# Designing a nanobody against a Bacillales N-acetyltransferase

The target is an N-acetyltransferase from Bacillales: MEIKQTVNKFYVGEESQPSAEITFVPAGDQRFIIDHTFVSDDLRGQGMGLQLVERVVQHAREQGKMIVPLCPFAKKTIDQHQHLQDVLVK

The starting nanobody, numbered sequentially along its chain: QVQLQESGGGLVQAGGSLRLSCAASGSISSFLASGWYRQAPGKEREFVAAIISDGITAYADSVKGRFTISRDNAKNTVYLQMNSLKPEDTAVYYCAVNTGSPYDKRYWGQGTQVTVSS

The two are predicted to dock like this:
């Protein structure tokens, strides 16, 4: 399944009603805030949540920004995957 | 089901203050993150402030130092104290809550209008 991007989200399916999405907002010049992650039940067990978090992390690296994971799923995901932790705001 | 009810909006002069409330009701035991968003006419909805269950807060740069988010867990209510209001703060303000599950969509309120006159 193809992950698509708009200015403030990565998503699967239709932009207006995605079957999975992760949204983030800029917070100054140095940070993104991840504020929401959603994965439909149809996509359970496919690692879609992790893939979405990985995409935001890659995006933050490319922009030279750090991440504030206000979304609880995103925070847990980054905490459990050491290779994603270089972008965490401390 | 969870219902969110915002209140506290209204008309205020620039430099004034308002306090928004978002009361949650229904059978939910795990509000892990709550936040406020706003949308001005013709603009996209934008993030304002959020608070998560361990008390960590974040603010948009445009409101930092002027707005304060807080939560009263006993009342299942999130507050946004808005001080030093500016005409550019005029918008419909929406409350949102996240659970800890990525399989739940965010819950949204219906919004409350804030209008700041110069």
């Amino acid at each position: 399944m193809e992950i698509k991007q708009t200015v403030n989200k990565f998503y699967v399916g239709e932009e207006s009603q995605p079957s999975a999405e992760i949204t983030f907002v800029p917070a100054g010049d140095q940070r993104f805030i991840i504020d929401h992650t959603f994965v439909s039940d149809d996509l359970r067990g496919q690692g879609m949540g992790l893939q979405l978090v990985e995409r935001v992390v890659q995006h933050a690296r490319e922009q030279g920004k750090m991440i504030v994971p206000l979304c609880p799923f995103a925070k847990k995901t980054i905490d459990q995957h050491q290779h994603l932790q270089d972008v965490l705001v401390k | 089901q969870v219902q969110l009810q915002e209140s506290g909006g209204g008309l205020v002069q620039a430099g004034g203050s308002l306090r928004l409330s978002c009361a949650a009701s229904g059978s939910i035991s795990s509000f892990l993150a709550s936040g406020w968003y706003r949308q001005a006419p013709g603009k996209e909805r934008e993030f304002v402030a959020a608070i998560i269950s361990d008390g960590i807060t974040a603010y948009a740069d445009s409101v930092k130092g002027r707005f304060t988010i807080s939560r009263d867990n006993a009342k299942n209510t999130v507050y946004l104290q808005m001080n030093s209001l500016k005409p550019e703060d005029t918008a419909v303000y929406y409350c949102a809550v996240n659970t800890g599950s990525p399989y739940d969509k965010r819950y949204w309120g219906q919004g409350t209008q804030v209008t700041v006159s110069s």

All structures and outcomes here are computed predictions, and none has been measured.

## The binder's loops around the target's Pro72

What happens with A33F and Y59N together? The binder's Ala33, in CDR1, packs against the target's Pro72, while Tyr59, in CDR2, has no steady partner. The variant ranks better and becomes the working design. Phe33 stays on Pro72, Asn59 grazes the target's Ile33, and the binder's Arg106 loses its salt bridge to Asp35. Either substitution could be responsible.

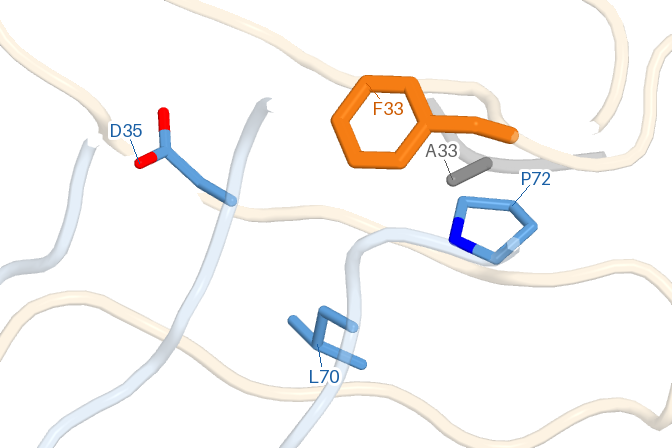
A33F near the target's Asp35, Leu70 and Pro72, with the old side chain gray, the new one orange and target residues blue. Only one of the repeated predictions is pictured each time, with dashes for its possible hydrogen bonds; the text follows the consensus of the predictions, so the two can differ.

How does CDR3 respond to G100Q and P102R? Gly100 brushes the target's Pro72 and Phe73. Pro102 rests on Thr37, Phe38, Val39 and Phe73, with a backbone hydrogen bond to Val39. This variant ranks far worse. The pose shifts, and neither new residue finds a steady contact. Replacing both flexible glycine and rigid proline may disturb the loop's shape.

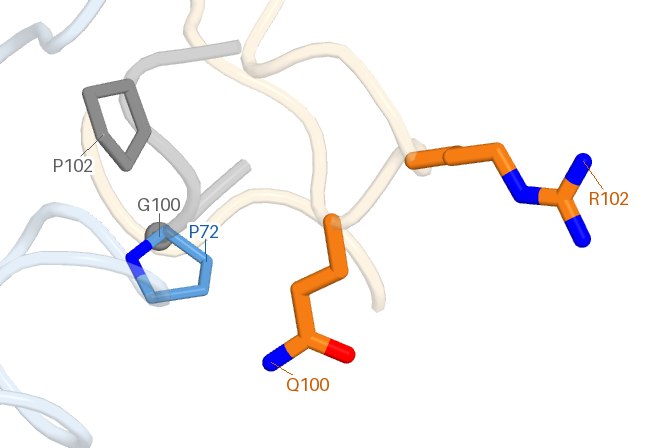
G100Q and P102R near the target's Pro72, with the earlier binder laid onto the variant's pose.

What if P102R is paired with F33L, replacing the binder's ring on the target's Pro72? The result ranks worse. In a shifted pose, Leu33 lies on the target's Leu70, and Arg102 only skims Phe73. A long, charged side chain seems a poor replacement for proline on this largely nonpolar patch, though it is never tested alone.

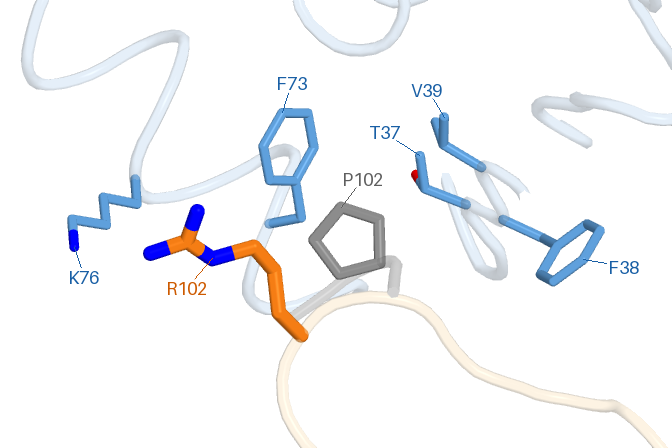
P102R with the target's Thr37, Phe38, Val39, Phe73 and Lys76.

What does A50M do in CDR2, where alanine just reaches the target's Leu70? It ranks far worse. Met50 packs against the target's Ile33, but the pose moves, and the binder's Phe47 leaves Asp35 while its Ala58 leaves Leu70. There is probably too little room for methionine, so one new contact comes at the expense of established ones.

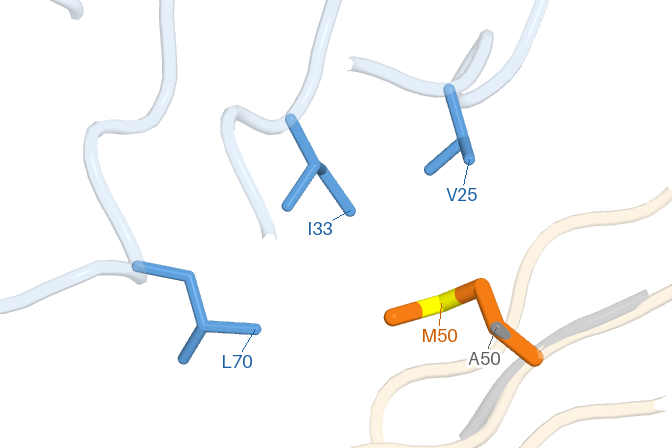
A50M among the target's Val25, Ile33 and Leu70, with the earlier binder laid onto the variant's pose.

And F33A, which takes the binder's ring off the target's Pro72 and restores the original residue? The ranking is about the same, and the working design keeps Phe33. Alanine still packs on Pro72, so the ring appears dispensable here. That points to Y59N as the likelier source of the first gain, although its faint contact does not explain why.

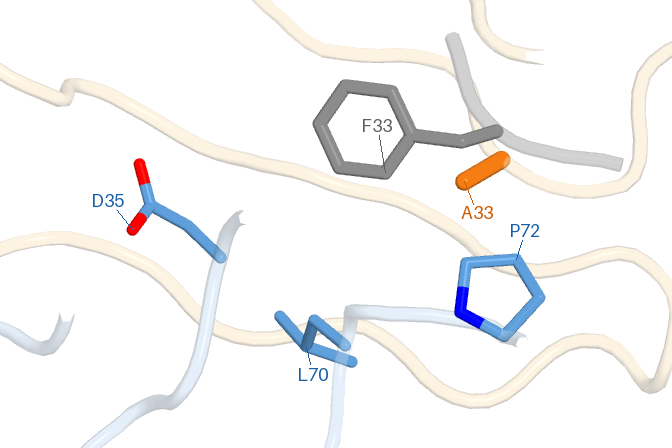
F33A beside the target's Asp35, Leu70 and Pro72.

What about G100R alone, at the CDR3 glycine that lightly touches the target's Pro72 and Phe73? The variant ranks far worse. Arg100 has no steady partner, the pose shifts, and the binder's Pro102 comes off Thr37. With this substitution isolated, it seems likely that the loop needs glycine's small size or backbone freedom.

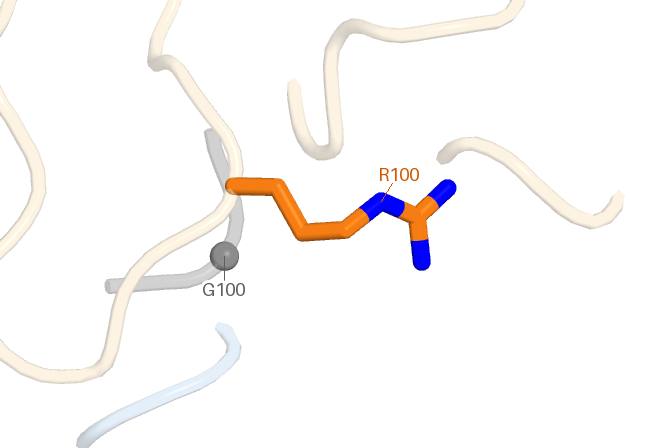
G100R, with the earlier binder laid onto the variant's pose and no target residue close enough to draw.

## CDR3 along the target's Asp35 to Arg44

How do D54W, Y103Q and R106H fare together? In CDR2, Asp54 grazes the target's Lys75. In CDR3, Tyr103 packs on Val39 and Arg44, while Arg106 lies against His36 and hydrogen-bonds to it and to the Asp35 backbone. Together they rank far worse. Trp54 finds no steady partner, Gln103 keeps only Arg44, and His106 retains the packing without the hydrogen bonds. Both CDR3 losses are plausible causes, but the three substitutions cannot be separated.

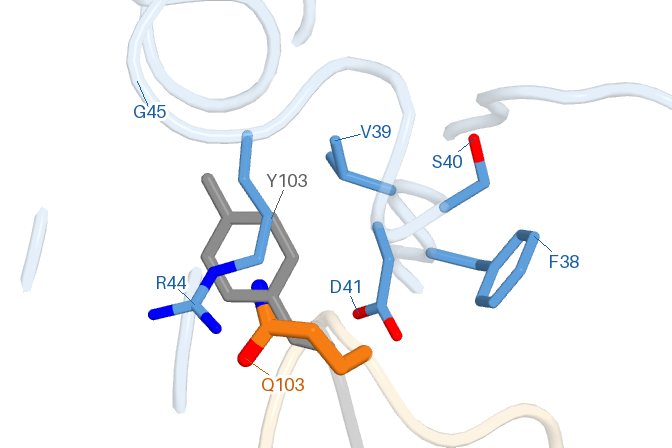
Y103Q with the target's Phe38, Val39, Ser40, Asp41, Arg44 and Gly45.

What comes of G100F with Y103M, changing the binder's glycine near the target's Pro72 and its tyrosine on Val39 and Arg44? This pair ranks far worse. The prediction cannot place the binder reliably, so there are no new contacts to interpret. The result fits a need for glycine at 100, though losing the tyrosine may also contribute.

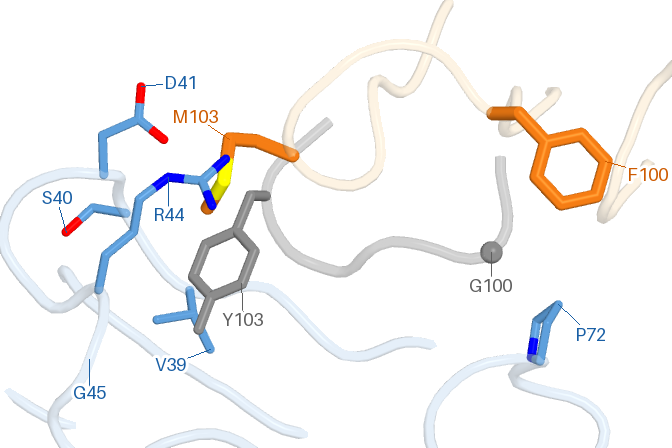
G100F and Y103M laid onto the earlier design's pose, near the target's Val39, Ser40, Asp41, Arg44, Gly45 and Pro72.

What does T99P do to CDR3, where threonine makes only glancing contact with the target's Pro72? It ranks worse. Pro99 touches Pro72 just as lightly, but the binder's Pro102 loses its packing on Phe38 and Val39. Proline restricts the backbone, and that restriction may misplace residues farther along the loop.

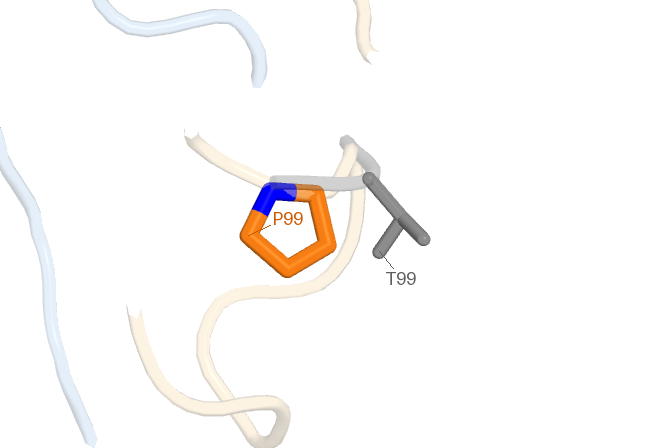
T99P, with no target residue close enough to draw.

## CDR2 beside the target's Leu70

What happens when A58E puts a charge in place of a binder alanine that packs on the target's Leu70? The variant ranks better and is carried forward. Glu58 forms a salt bridge with the target's Arg31 and packs against Ile33 and Leu70, while the binder's Phe33 moves from Pro72 to Asp35 and Leu70. Glutamate probably suits both neighborhoods: its carbon stem covers nonpolar surface, and its tip reaches a positive charge.

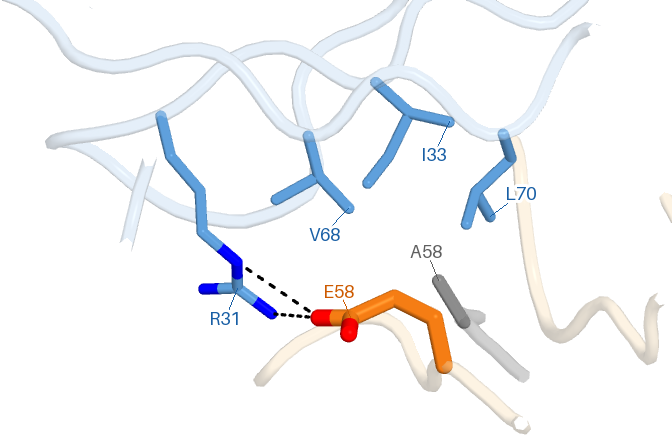
A58E with the target's Arg31, Ile33, Val68 and Leu70.

## CDR3 and CDR1 between the target's Phe38 and Pro72

What does D104T change, given that this CDR3 aspartate hardly touches the target's Phe38? The ranking holds about level, so the working design stays as it is. Thr104 hydrogen-bonds to His36 and the Thr37 backbone, and the binder's Tyr103 spreads onto Thr37, Phe38 and Phe73. However, Pro102 gives up its backbone bond to Val39. The gains and the loss may roughly cancel.

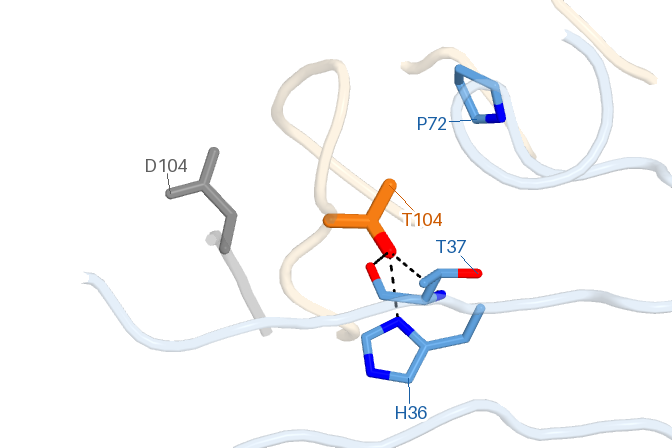
D104T near the target's His36, Thr37 and Pro72, with the earlier binder laid onto the variant's pose.

What if D104T comes with L32N and K105A? The binder's Leu32, in CDR1, packs on the target's Pro72, and Lys105 has no steady contact. This combination ranks better and becomes the working design. Asn32 remains on Pro72, and Ala105 brushes His36. Thr104 again bonds to His36 and Thr37, and now also packs on Pro72. The binder's Pro102 trades its backbone bond to Val39 for one to Phe73. Since D104T alone makes little difference, one or both companions seem necessary, perhaps to let CDR3 settle.

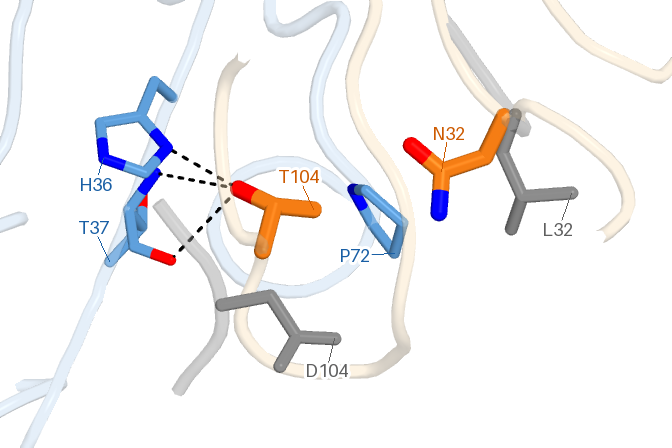
D104T and L32N near the target's His36, Thr37 and Pro72, with the earlier binder laid onto the variant's pose.

How does CDR3 take S101I and Y103H? Ser101 skims the target's Pro72, while Tyr103 now rests on Thr37, Phe38, Val39, Arg44 and Phe73. The variant ranks far worse. The binder adopts a different pose, with Ile101 on the target's Pro18 and His103 lacking a steady partner. Histidine's smaller, more polar ring may fail to replace tyrosine, although isoleucine could also disrupt the loop.

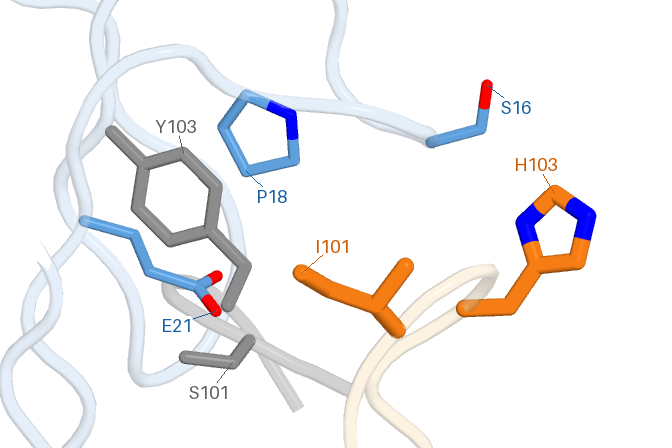
S101I and Y103H near the target's Ser16, Pro18 and Glu21, with the earlier binder laid onto the variant's pose.

What does N32W do where the binder's asparagine sits against the target's Pro72? It ranks far worse. Trp32 packs on both Cys71 and Pro72, yet the binder's Pro102 loses its backbone bond to Phe73. The bulky ring may crowd CDR3 out of its preferred position.

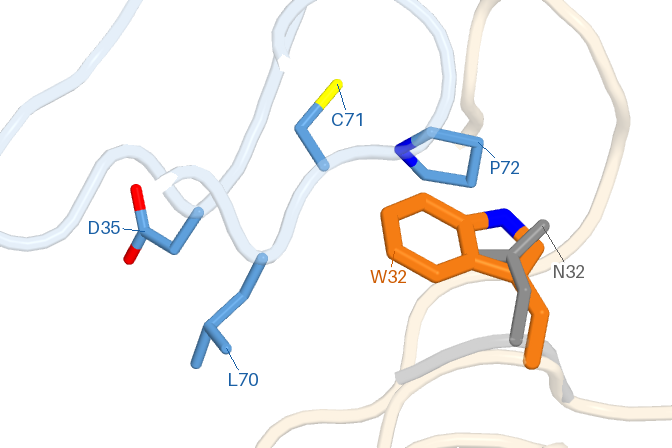
N32W with the target's Asp35, Leu70, Cys71 and Pro72.

What about N32T at that same contact with the target's Pro72, together with A105K, where the binder's alanine brushes His36? The pair ranks worse. Thr32 only grazes Pro72, and Lys105 touches His36 as lightly as alanine does. The binder's Pro102 switches its backbone bond from Phe73 back to Val39, and Tyr103 leaves Thr37. Either substitution might undo the newer arrangement of CDR3.

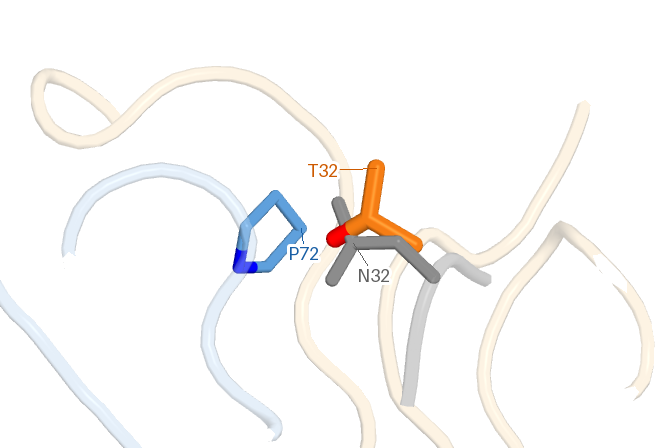
N32T beside the target's Pro72.

And how does N32Y compare with the binder's asparagine on the target's Pro72? It ranks worse, by less than tryptophan does. Tyr32 packs on Cys71 and Pro72 with no notable losses elsewhere, so the contacts do not explain the drop. Both aromatic results suggest that extra bulk is unwelcome here.

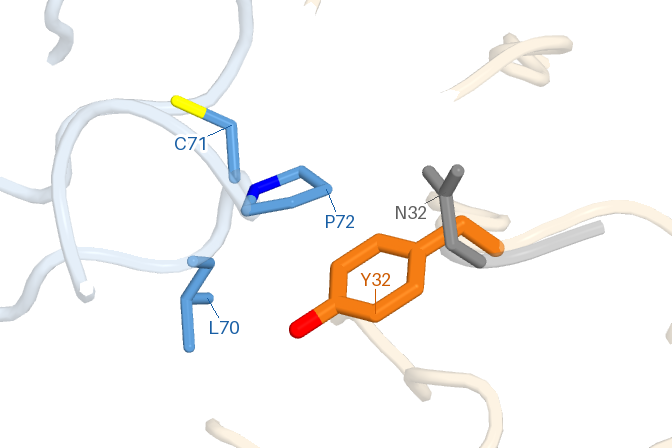
N32Y with the target's Leu70, Cys71 and Pro72.

## The whole interface

The best design overall carries L32N, A33F, A58E, Y59N, D104T and K105A. It ranks far better than the starting nanobody, and its interface is predicted with confidence.

Its sequence is: QVQLQESGGGLVQAGGSLRLSCAASGSISSFNFSGWYRQAPGKEREFVAAIISDGITENADSVKGRFTISRDNAKNTVYLQMNSLKPEDTAVYYCAVNTGSPYTARYWGQGTQVTVSS

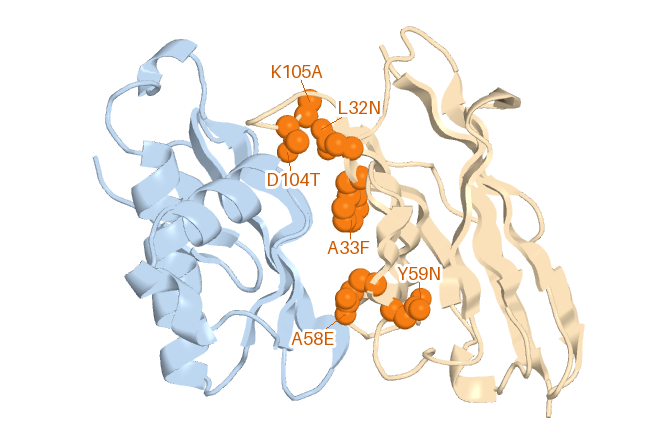
The final complex, with the target pale blue, the binder pale orange and side chains that differ from the start as orange spheres.

What, then, does this target want? The predictions favor a CDR3 that fits closely between the target's His36 to Val39 stretch and its Pro72 and Phe73. The binder's Gly100 appears to allow that shape, Pro102 meets Phe73, and Tyr103 supplies a broad aromatic surface reaching to Arg44. Thr104 adds hydrogen bonds to His36 and Thr37, with a benefit seen only alongside Asn32 and Ala105. Arg106 pairs with the target's Asp35, which also takes a hydrogen bond from the binder's Tyr37.

On the other side, the predictions favor nonpolar packing bordered by complementary charge. The binder's Phe47 covers the target's Val25, Ala27 and Ile33, and its Ile52 rests on Leu70. The acidic Glu58 and Asp61 both pair with the target's Arg31, to which Asn59 also hydrogen-bonds through its backbone. At the binder's position 33, alanine and phenylalanine rank alike when compared.

The predictions disfavor bulk at the binder's positions 32, 50 and 100, and proline at 99. Every variant that replaces Pro102 or Tyr103 also ranks lower, though always with other substitutions present. Throughout, an added contact tends to be favored only when the rest of the interface stays well seated.